The target is an AbrB/MazE/SpoVT family DNA-binding domain-containing protein from Haloarcula.

Target sequence: MPADSHTMEVRSGQEVTIRPIKPVGEDAVRVDIEADGVWRLDITREGEIADVVTTRDADGTLADRELPEWIDEVTAKFAQF

Starting nanobody, numbered sequentially along its chain: QVQLQESGGGLVQAGGSLRLSCAKSGRGFSTYVMGWFRQAPGKEREFVAAISLSSGSTNYADSVKGRFTILRDKGMNTAYLQMNSLEPEDTAVYYCAAKYGYRVTAGLYRFWGQGTQVTVSS

Here is the predicted structure of the unmutated complex.
Amino acid sequence: MPADSHTMEVRSGQEVTIRPIKPVGEDAVRVDIEADGVWRLDITREGEIADVVTTRDADGTLADRELPEWIDEVTAKFAQF
Amino acid sequence: QVQLQESGGGLVQAGGSLRLSCAKSGRGFSTYVMGWFRQAPGKEREFVAAISLSSGSTNYADSVKGRFTILRDKGMNTAYLQMNSLEPEDTAVYYCAAKYGYRVTAGLYRFWGQGTQVTVSS
Repeated sequence: MPADSHTMEVRSGQEVTIRPIKPVGEDAVRVDIEADGVWRLDITREGEIADVVTTRDADGTLADRELPEWIDEVTAKFAQF
Repeated sequence: QVQLQESGGGLVQAGGSLRLSCAKSGRGFSTYVMGWFRQAPGKEREFVAAISLSSGSTNYADSVKGRFTILRDKGMNTAYLQMNSLEPEDTAVYYCAAKYGYRVTAGLYRFWGQGTQVTVSS
């Protein structure tokens, strides 16, 4: 249900911005997760990651980045909507 | 495209041991949880064990705790299931599975192998 961008603090103390993009199929939403990089993910209503669409550096350039350790805190918020 | 290939199945006597392997190929991305599920004839598929390739955290079904160990290699492309003290009730097709992230739960897994048969004789 988040229509606009949303900011939260994760366990590392880092501030993370969540930007919804569009629905994907019946069960997921595409979002950008912005922190020291940008992860474009499709996240299900159960809080699972259906796809890692792109990964980027903070400047927006495609980069080979793994998911951050705090990603579960972000995706768990989707299970509550 | 993530592809999973199981190996190591076979026939073993009760009390014996087997090690299953699952090799992940395709994307170079390595933030996955790899898991094992099993399905005996006429039964629903059940969770066995999972490991985060990134963190090494593990989770086990109660029925296998103390007997089975899930391991990963340093290349973060292979998970192993060491099965000790095997019982006839462990007989099943064992499936390797993977999902993105760190959560070593029994949840929904996106990628699946074709399965490998384990048969435990009395």

All structures and outcomes here are computed rather than measured, with each effect judged by comparing predicted interfaces.

## Mutant 1

The starting nanobody, our first reference, receives p.Tyr100Leu and p.Thr105Lys in CDR3. Tyr100 lies against the target's Ile49 to Val52 stretch, while Thr105 only grazes target Glu48. The mutant greatly underperforms in silico and has no reliable pose. Leucine may cover that stretch less well than a flat ring, but either mutation could be responsible.

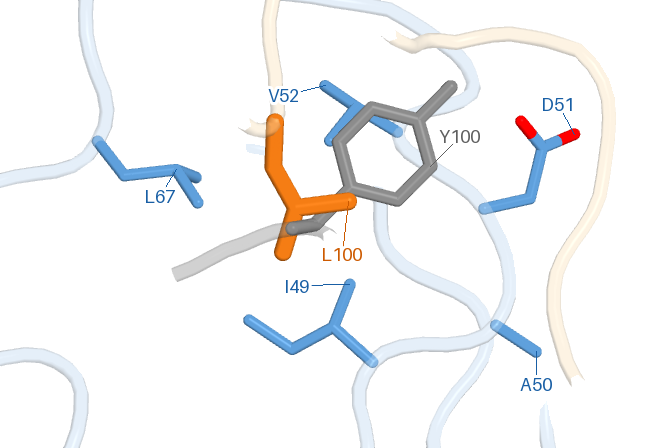
Close-up of p.Tyr100Leu, with the old side chain gray, the new one orange, and target Ile49 to Val52 and Leu67 blue. Each close-up shows one of several predicted models, with close polar atoms joined by dashes; some don't hold up in repeat predictions, and the text doesn't count them.

## Mutant 2

Three neighbors change together: p.Tyr100Trp, p.Gly101Ala and p.Tyr102His. Tyr100 covers target Ile49 to Val52, and Gly101 brushes target Leu67. Tyr102 hydrogen-bonds to the Leu67 backbone and rests against target Leu67, Pro68, Glu69 and Ile71. The combination is predicted to be very harmful. No dependable complex emerges, perhaps because extra bulk at 100 and 101 crowds the loop.

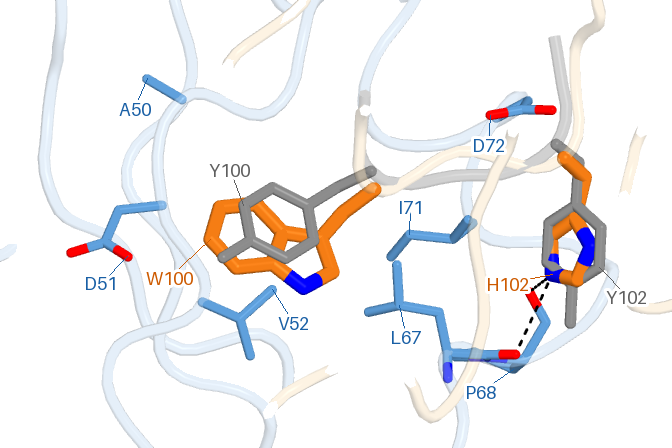
Mutations p.Tyr102His and p.Tyr100Trp near target Ala50 to Val52, Leu67 and Ile71.

## Mutant 3

Here p.Tyr100Leu and p.Tyr102Leu replace the rings facing target Val52 and Leu67, respectively, while p.Leu53Trp alters a CDR2 residue with no lasting contact. The design falls far below the reference in silico. Its placement is uncertain, suggesting that hydrophobicity alone may not substitute for the rings.

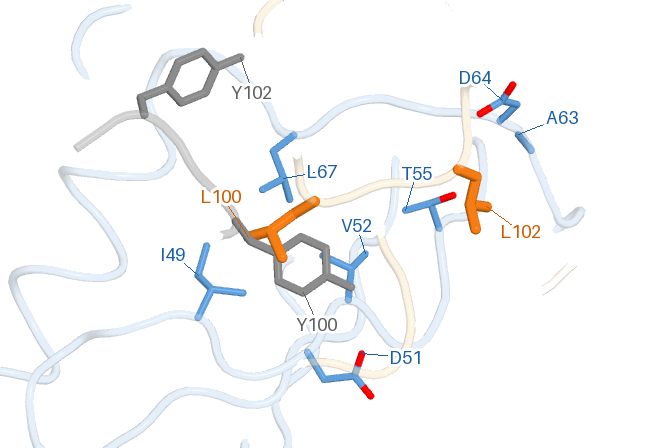
Mutations p.Tyr100Leu and p.Tyr102Leu with target Ile49, Asp51, Val52 and Leu67.

## Mutant 4

This mutant pairs p.Ser55Asp, at a CDR2 site without steady contact, with p.Tyr102Pro, at the residue bonded to target Leu67. The predicted harm is large, and no convincing pose remains. Proline has no backbone NH and restricts the chain, so it may distort CDR3.

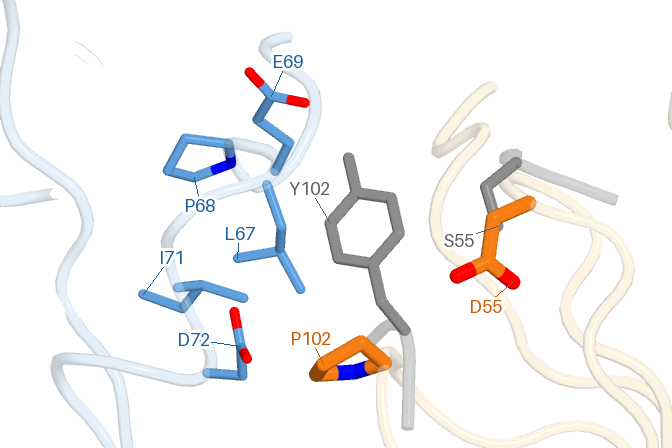
Mutations p.Tyr102Pro and p.Ser55Asp with target Leu67 to Glu69, Ile71 and Asp72.

## Mutant 5

The mutations are p.Tyr100Gly, p.Arg103Ser and p.Arg110Lys. Besides the packing of Tyr100, they involve Arg103, which forms a salt bridge with target Glu48, bonds to the Gly47 backbone and leans on Asp72, and Arg110, which touches target Ala50 and bonds to its backbone. The mutant underperforms severely in silico. It cannot be placed reliably, plausibly because glycine and serine leave too little contact surface.

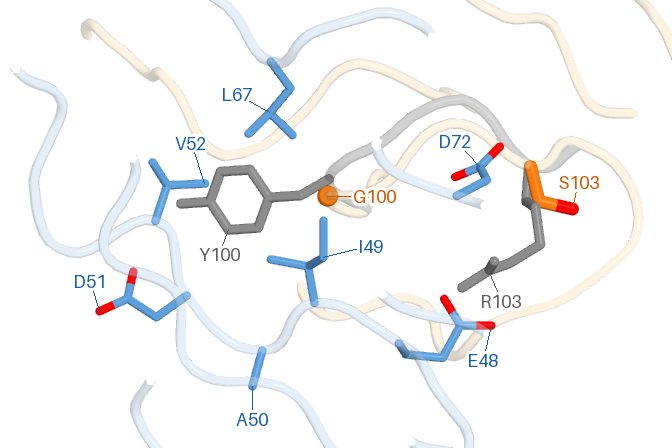
Mutations p.Tyr100Gly and p.Arg103Ser, overlaid on the reference pose, with target Glu48 to Val52 and Asp72.

## Mutant 6

Next come p.Arg27Tyr and p.Tyr102Gln. Arg27, in CDR1, pairs with the charge of target Asp51 and bonds to the Val52 backbone, while Tyr102 lies along target Leu67 to Glu69 and Ile71. The pair is predicted to be harmful.

Tyr27 finds no steady partner, and Gln102 trades the ring's contacts for a backbone hydrogen bond to target Asp72. Within the binder, Ser30 takes over the target Leu67 contacts from Thr31, and Thr105 gains a bond to target Glu48. Lost packing at 102 is a plausible cost, although the mutations are not separated.

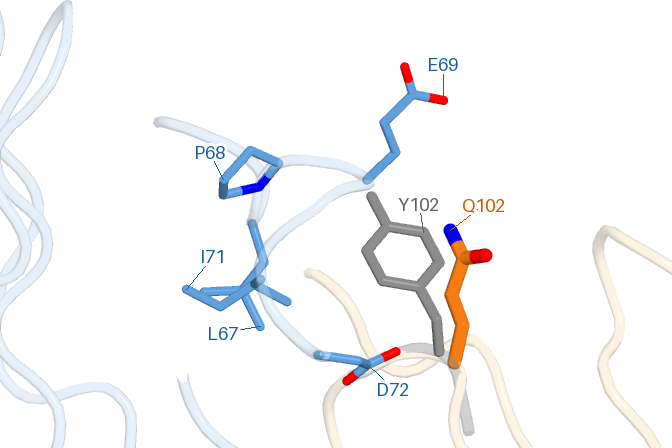
Mutation p.Tyr102Gln beside target Leu67 to Glu69, Ile71 and Asp72.

## Mutant 7

With p.Tyr100Arg and p.Leu108Ala, the ring over target Ile49 to Val52 changes along with a leucine that skims target Glu48. In silico, the result is far worse, with no trustworthy pose. Despite nearby target Asp51, a flexible charged chain may be ill suited to this largely nonpolar patch.

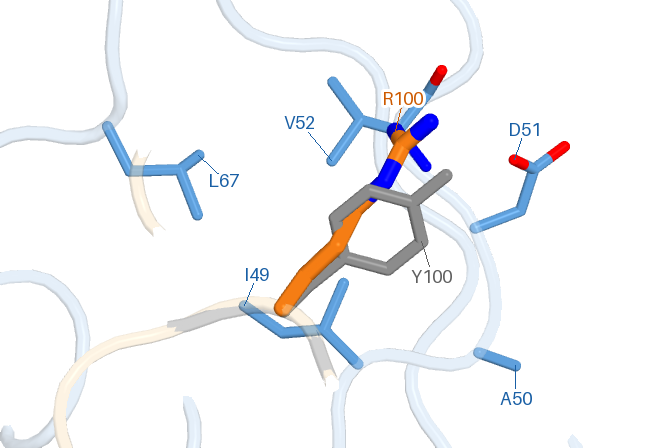
Mutation p.Tyr100Arg, overlaid on the reference pose, with target Ile49 to Val52 and Leu67.

## Mutant 8

Mutations p.Gly101Arg, p.Tyr102Thr and p.Arg103Leu rewrite the segment that reaches from target Leu67 to Glu48. They are predicted to be highly harmful. The binding geometry is unresolved, and lost ring packing, a lost salt bridge or crowding at 101 could each contribute.

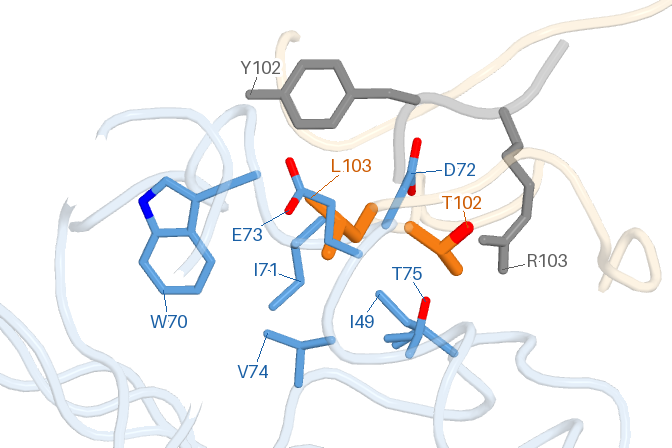
Mutations p.Tyr102Thr and p.Arg103Leu, overlaid on the reference pose, with target Ile49 and Trp70 to Thr75.

## Mutant 9

This design combines p.Ser30Asp and p.Tyr102Val. Ser30 hydrogen-bonds to target Glu66, and Tyr102 to target Leu67. It underperforms by a wide margin in silico and yields no credible complex. Aspartate may repel Glu66, while valine lacks the reach and hydroxyl of tyrosine.

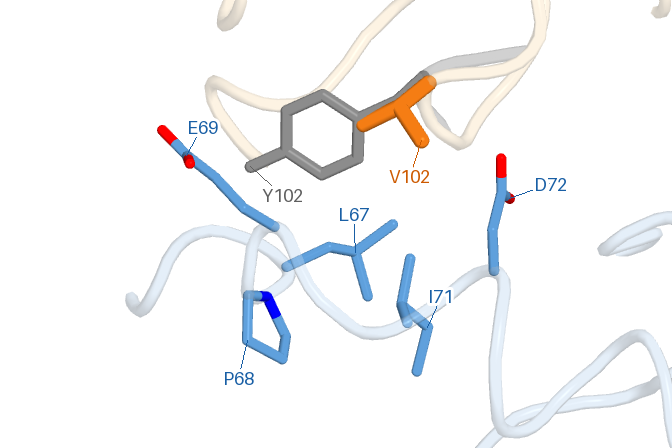
Mutation p.Tyr102Val facing target Leu67 to Glu69, Ile71 and Asp72.

## Mutant 10

Now p.Gly28Glu, p.Arg103Lys and p.Arg110Tyr are introduced. Gly28 lightly meets target Glu66, Arg103 pairs with target Glu48, and Arg110 bonds to the target Ala50 backbone. The set is predicted to be harmful. Without a reliable pose the cause stays open, though adding glutamate near an acidic surface may be unfavorable.

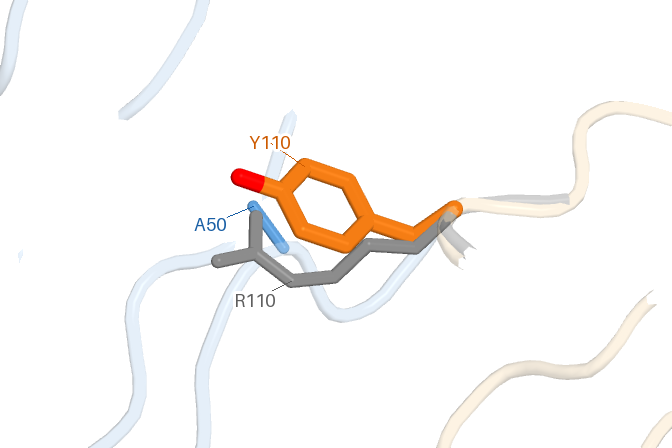
Mutation p.Arg110Tyr, overlaid on the reference pose, with target Ala50.

## Mutant 11

Mutations p.Ser30His, p.Tyr100Phe and p.Arg110Lys alter residues touching target Glu66, Ile49 to Val52, and Ala50, respectively. The mutant outperforms the starting design in silico and becomes the reference, carrying all three forward.

Phe100 preserves the packing, so the tyrosine hydroxyl appears dispensable. Lys110 retains the Ala50 contacts, and His30 keeps only the backbone hydrogen bond to Glu66. A less polar ring may suit position 100, but these similar contacts do not clearly explain the gain.

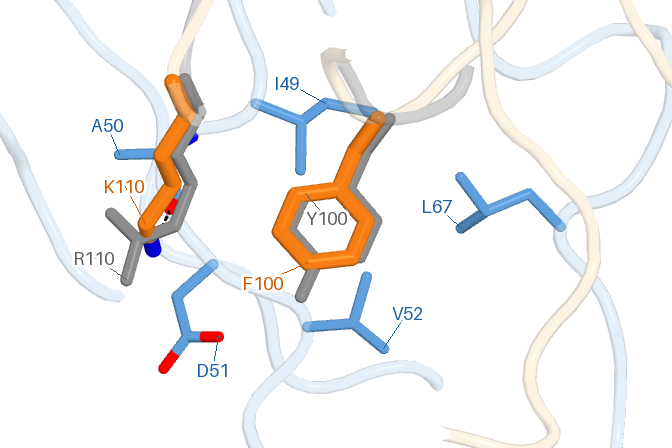
Mutations p.Tyr100Phe and p.Arg110Lys against target Ile49 to Val52 and Leu67.

## Mutant 12

The new reference receives p.Phe100Leu and p.Arg103Tyr. Phe100 covers target Ile49 to Val52, and Arg103 now bonds to the backbone of target Glu46 and Gly47. A large loss is predicted, with no well-defined pose. Leucine may again fit poorly, and tyrosine is unlikely to reproduce arginine's hydrogen bonding.

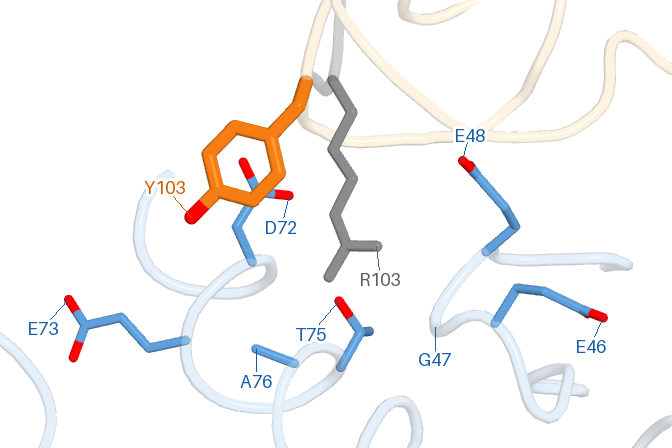
Mutation p.Arg103Tyr, overlaid on the reference pose, with target Glu46 to Glu48 and Asp72.

## Mutant 13

Further along CDR3 lie p.Gly107Ser and p.Leu108Arg. Gly107 just reaches target Glu48, while Leu108 rests on target Glu46 and Glu48. This mutant underperforms in silico.

The local contacts persist, but Arg108 gains no salt bridge. In CDR1, Phe29 loses its packing against target Val52 and Leu67, and His30 loses its bond to target Glu66. The mutations may therefore shift how the whole nanobody sits.

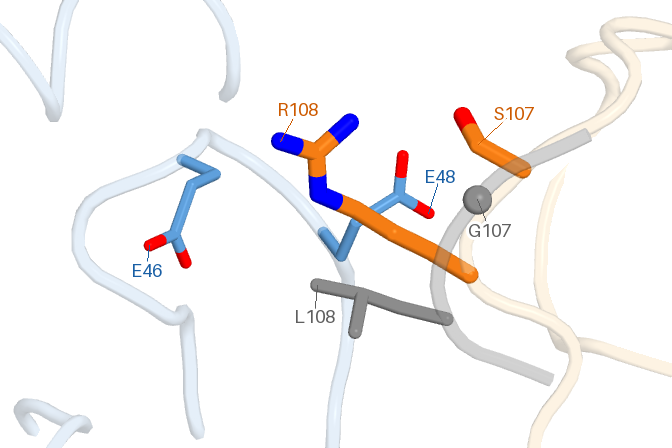
Mutations p.Leu108Arg and p.Gly107Ser beside target Glu46 and Glu48.

## Mutant 14

Here p.Phe100Gly and p.Tyr102Arg replace the rings lying on the target's Val52 and Leu67 regions. The change is predicted to be very harmful. No secure placement is found, probably because neither replacement supplies comparable packing.

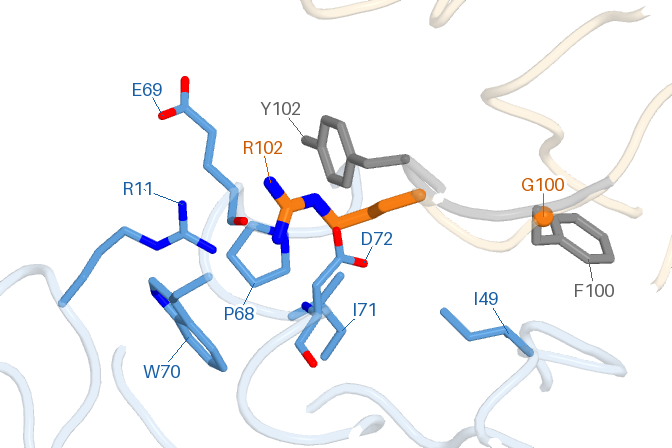
Mutations p.Tyr102Arg and p.Phe100Gly, overlaid on the reference pose, with target Ile49 and Pro68 to Asp72.

## Mutant 15

Mutations p.Tyr102Lys and p.Lys110His affect residues bonded to the target backbone at Leu67 and Ala50, respectively. The mutant trails the reference badly in silico, and its pose is uncertain. A positive charge near target Glu69 seems insufficient to offset the two side chains removed.

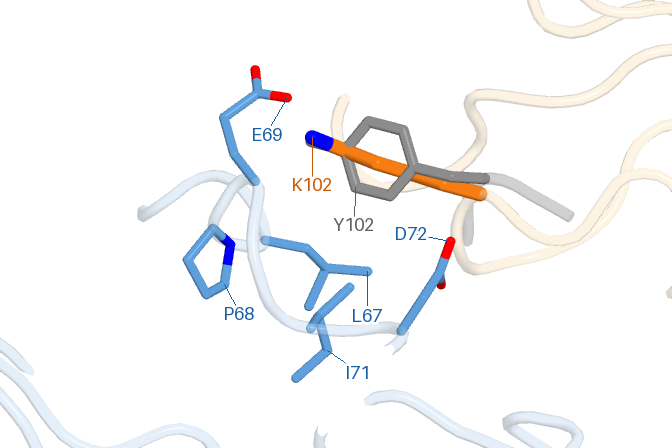
Mutation p.Tyr102Lys near target Leu67 to Glu69, Ile71 and Asp72.

## Mutant 16

Two reversions, p.His30Ser and p.Lys110Arg, at the contacts with target Glu66 and Ala50, accompany p.Phe100Leu over target Ile49 to Val52. The design greatly underperforms in silico and lacks a reliable pose. It differs from the starting nanobody only by Leu100, so that substitution alone is enough to unsettle the modelled complex. The patch probably needs a broad, flat ring.

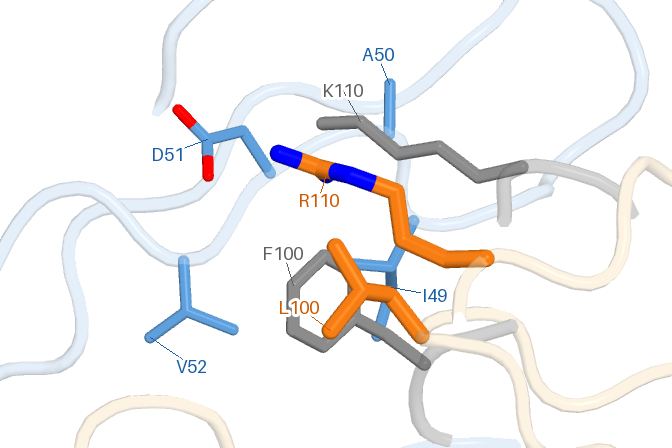
Mutations p.Phe100Leu and p.Lys110Arg with target Ile49 to Val52.

## Mutant 17

In CDR1, p.Arg27Ser replaces the residue engaging target Asp51 and Val52, and p.Phe29Leu replaces a ring touching target Val52, Glu66 and Leu67. The pair is predicted to be helpful, and both mutations enter the reference.

Neither new residue makes a steady contact. Instead, binder His30 settles against target Val52 and Leu67, and binder Tyr32 bonds to the Leu67 backbone, while His30 and its neighbor Thr31 give up hydrogen bonds to target Glu66. The benefit may come from this rearrangement of the loop.

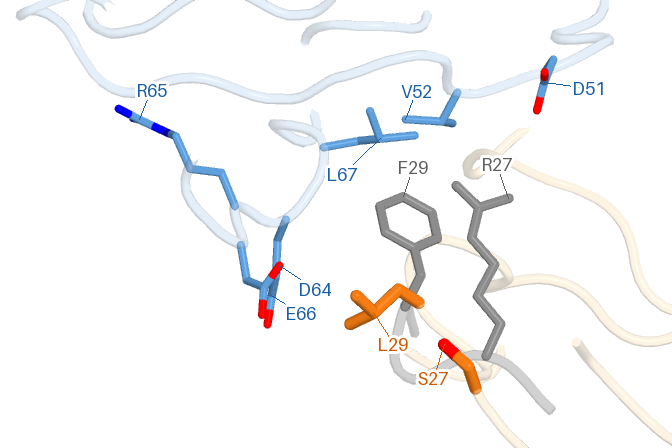
Mutations p.Phe29Leu and p.Arg27Ser with target Asp51, Val52 and Asp64 to Leu67.

## Mutant 18

Mutations p.Tyr32Phe and p.Tyr102Asp change two tyrosines that each touch target Leu67 and bond to its backbone. The mutant fares far worse in silico, leaving no dependable pose. Phenylalanine's missing hydroxyl may matter, as may repulsion between aspartate and target Glu69 and Asp72.

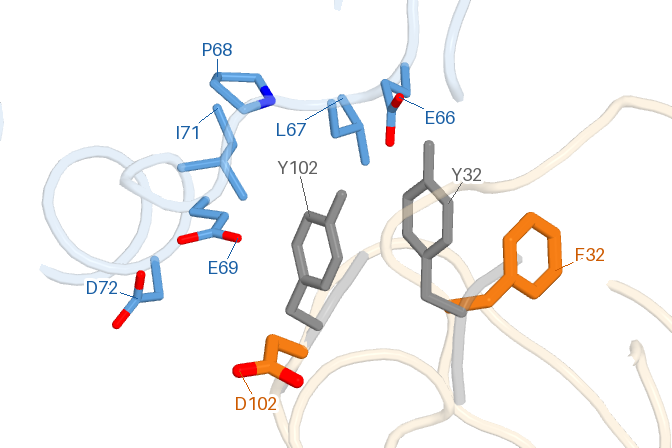
Mutations p.Tyr102Asp and p.Tyr32Phe with target Glu66 to Glu69, Ile71 and Asp72.

## Mutant 19

This mutant carries p.Gly28Leu and p.Tyr102His. Gly28 has no steady partner, while Tyr102 bonds to the target Leu67 backbone and contacts Leu67, Glu69 and Ile71. It outperforms the reference in silico, and both mutations are kept.

Leu28 also lacks a steady contact. His102 keeps the Leu67 hydrogen bond, lies against target Pro68 and Glu69, and adds a backbone bond to target Asp72. Binder Ser54 gains a bond to Glu69, and binder Arg103 packs against target Gly47. A compact polar ring may allow a closer fit, though Leu28 could contribute. His102 also appears in mutant 2, whose loss may thus reflect its companion mutations or different background.

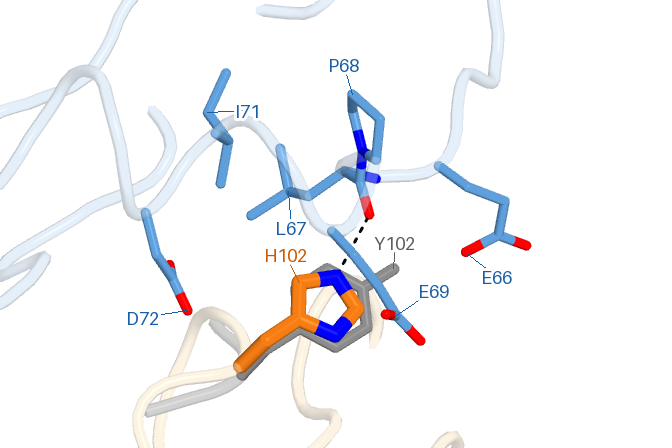
Mutation p.Tyr102His beside target Glu66 to Glu69, Ile71 and Asp72.

## What the target favors

Mutant 19 is the best design overall and far outperforms the start in silico. Its confidently predicted complex carries p.Arg27Ser, p.Gly28Leu, p.Phe29Leu, p.Ser30His, p.Tyr100Phe, p.Tyr102His and p.Arg110Lys.

Final sequence: QVQLQESGGGLVQAGGSLRLSCAKSGSLLHTYVMGWFRQAPGKEREFVAAISLSSGSTNYADSVKGRFTILRDKGMNTAYLQMNSLEPEDTAVYYCAAKFGHRVTAGLYKFWGQGTQVTVSS

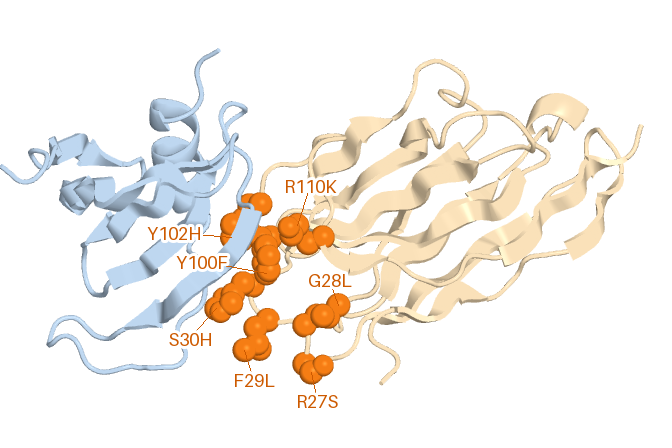
The whole final complex, with the target pale blue, the binder pale orange and side chains that differ from the start as orange spheres.

The predictions favor an interface built around two CDR3 rings. Binder position 100 suits phenylalanine or tyrosine, laid over target Ile49 to Val52. Position 102 suits histidine or tyrosine, rings that can also hydrogen-bond to the target Leu67 backbone.

Around them, the favored design meets target Glu48 with basic Lys99 and Arg103, polar Thr105 and nonpolar Leu108, while a long basic side chain at 110 reaches the target Ala50 backbone. In CDR1, His30 covers target Val52 and Leu67, and Tyr32 bonds to target Glu66 and Leu67, an arrangement that does without the original Arg27 salt bridge. In CDR2, Ser54 adds a hydrogen bond to target Glu69.

The predictions most directly disfavor leucine at 100. They also weigh against other nonaromatic residues at 100 or 102, tryptophan at 100, replacing Gly101 or Arg103, adding acidic residues near this acidic surface, and adding positive charge simply because a target carboxylate is close. These further cautions rest on combined mutations and are less certain.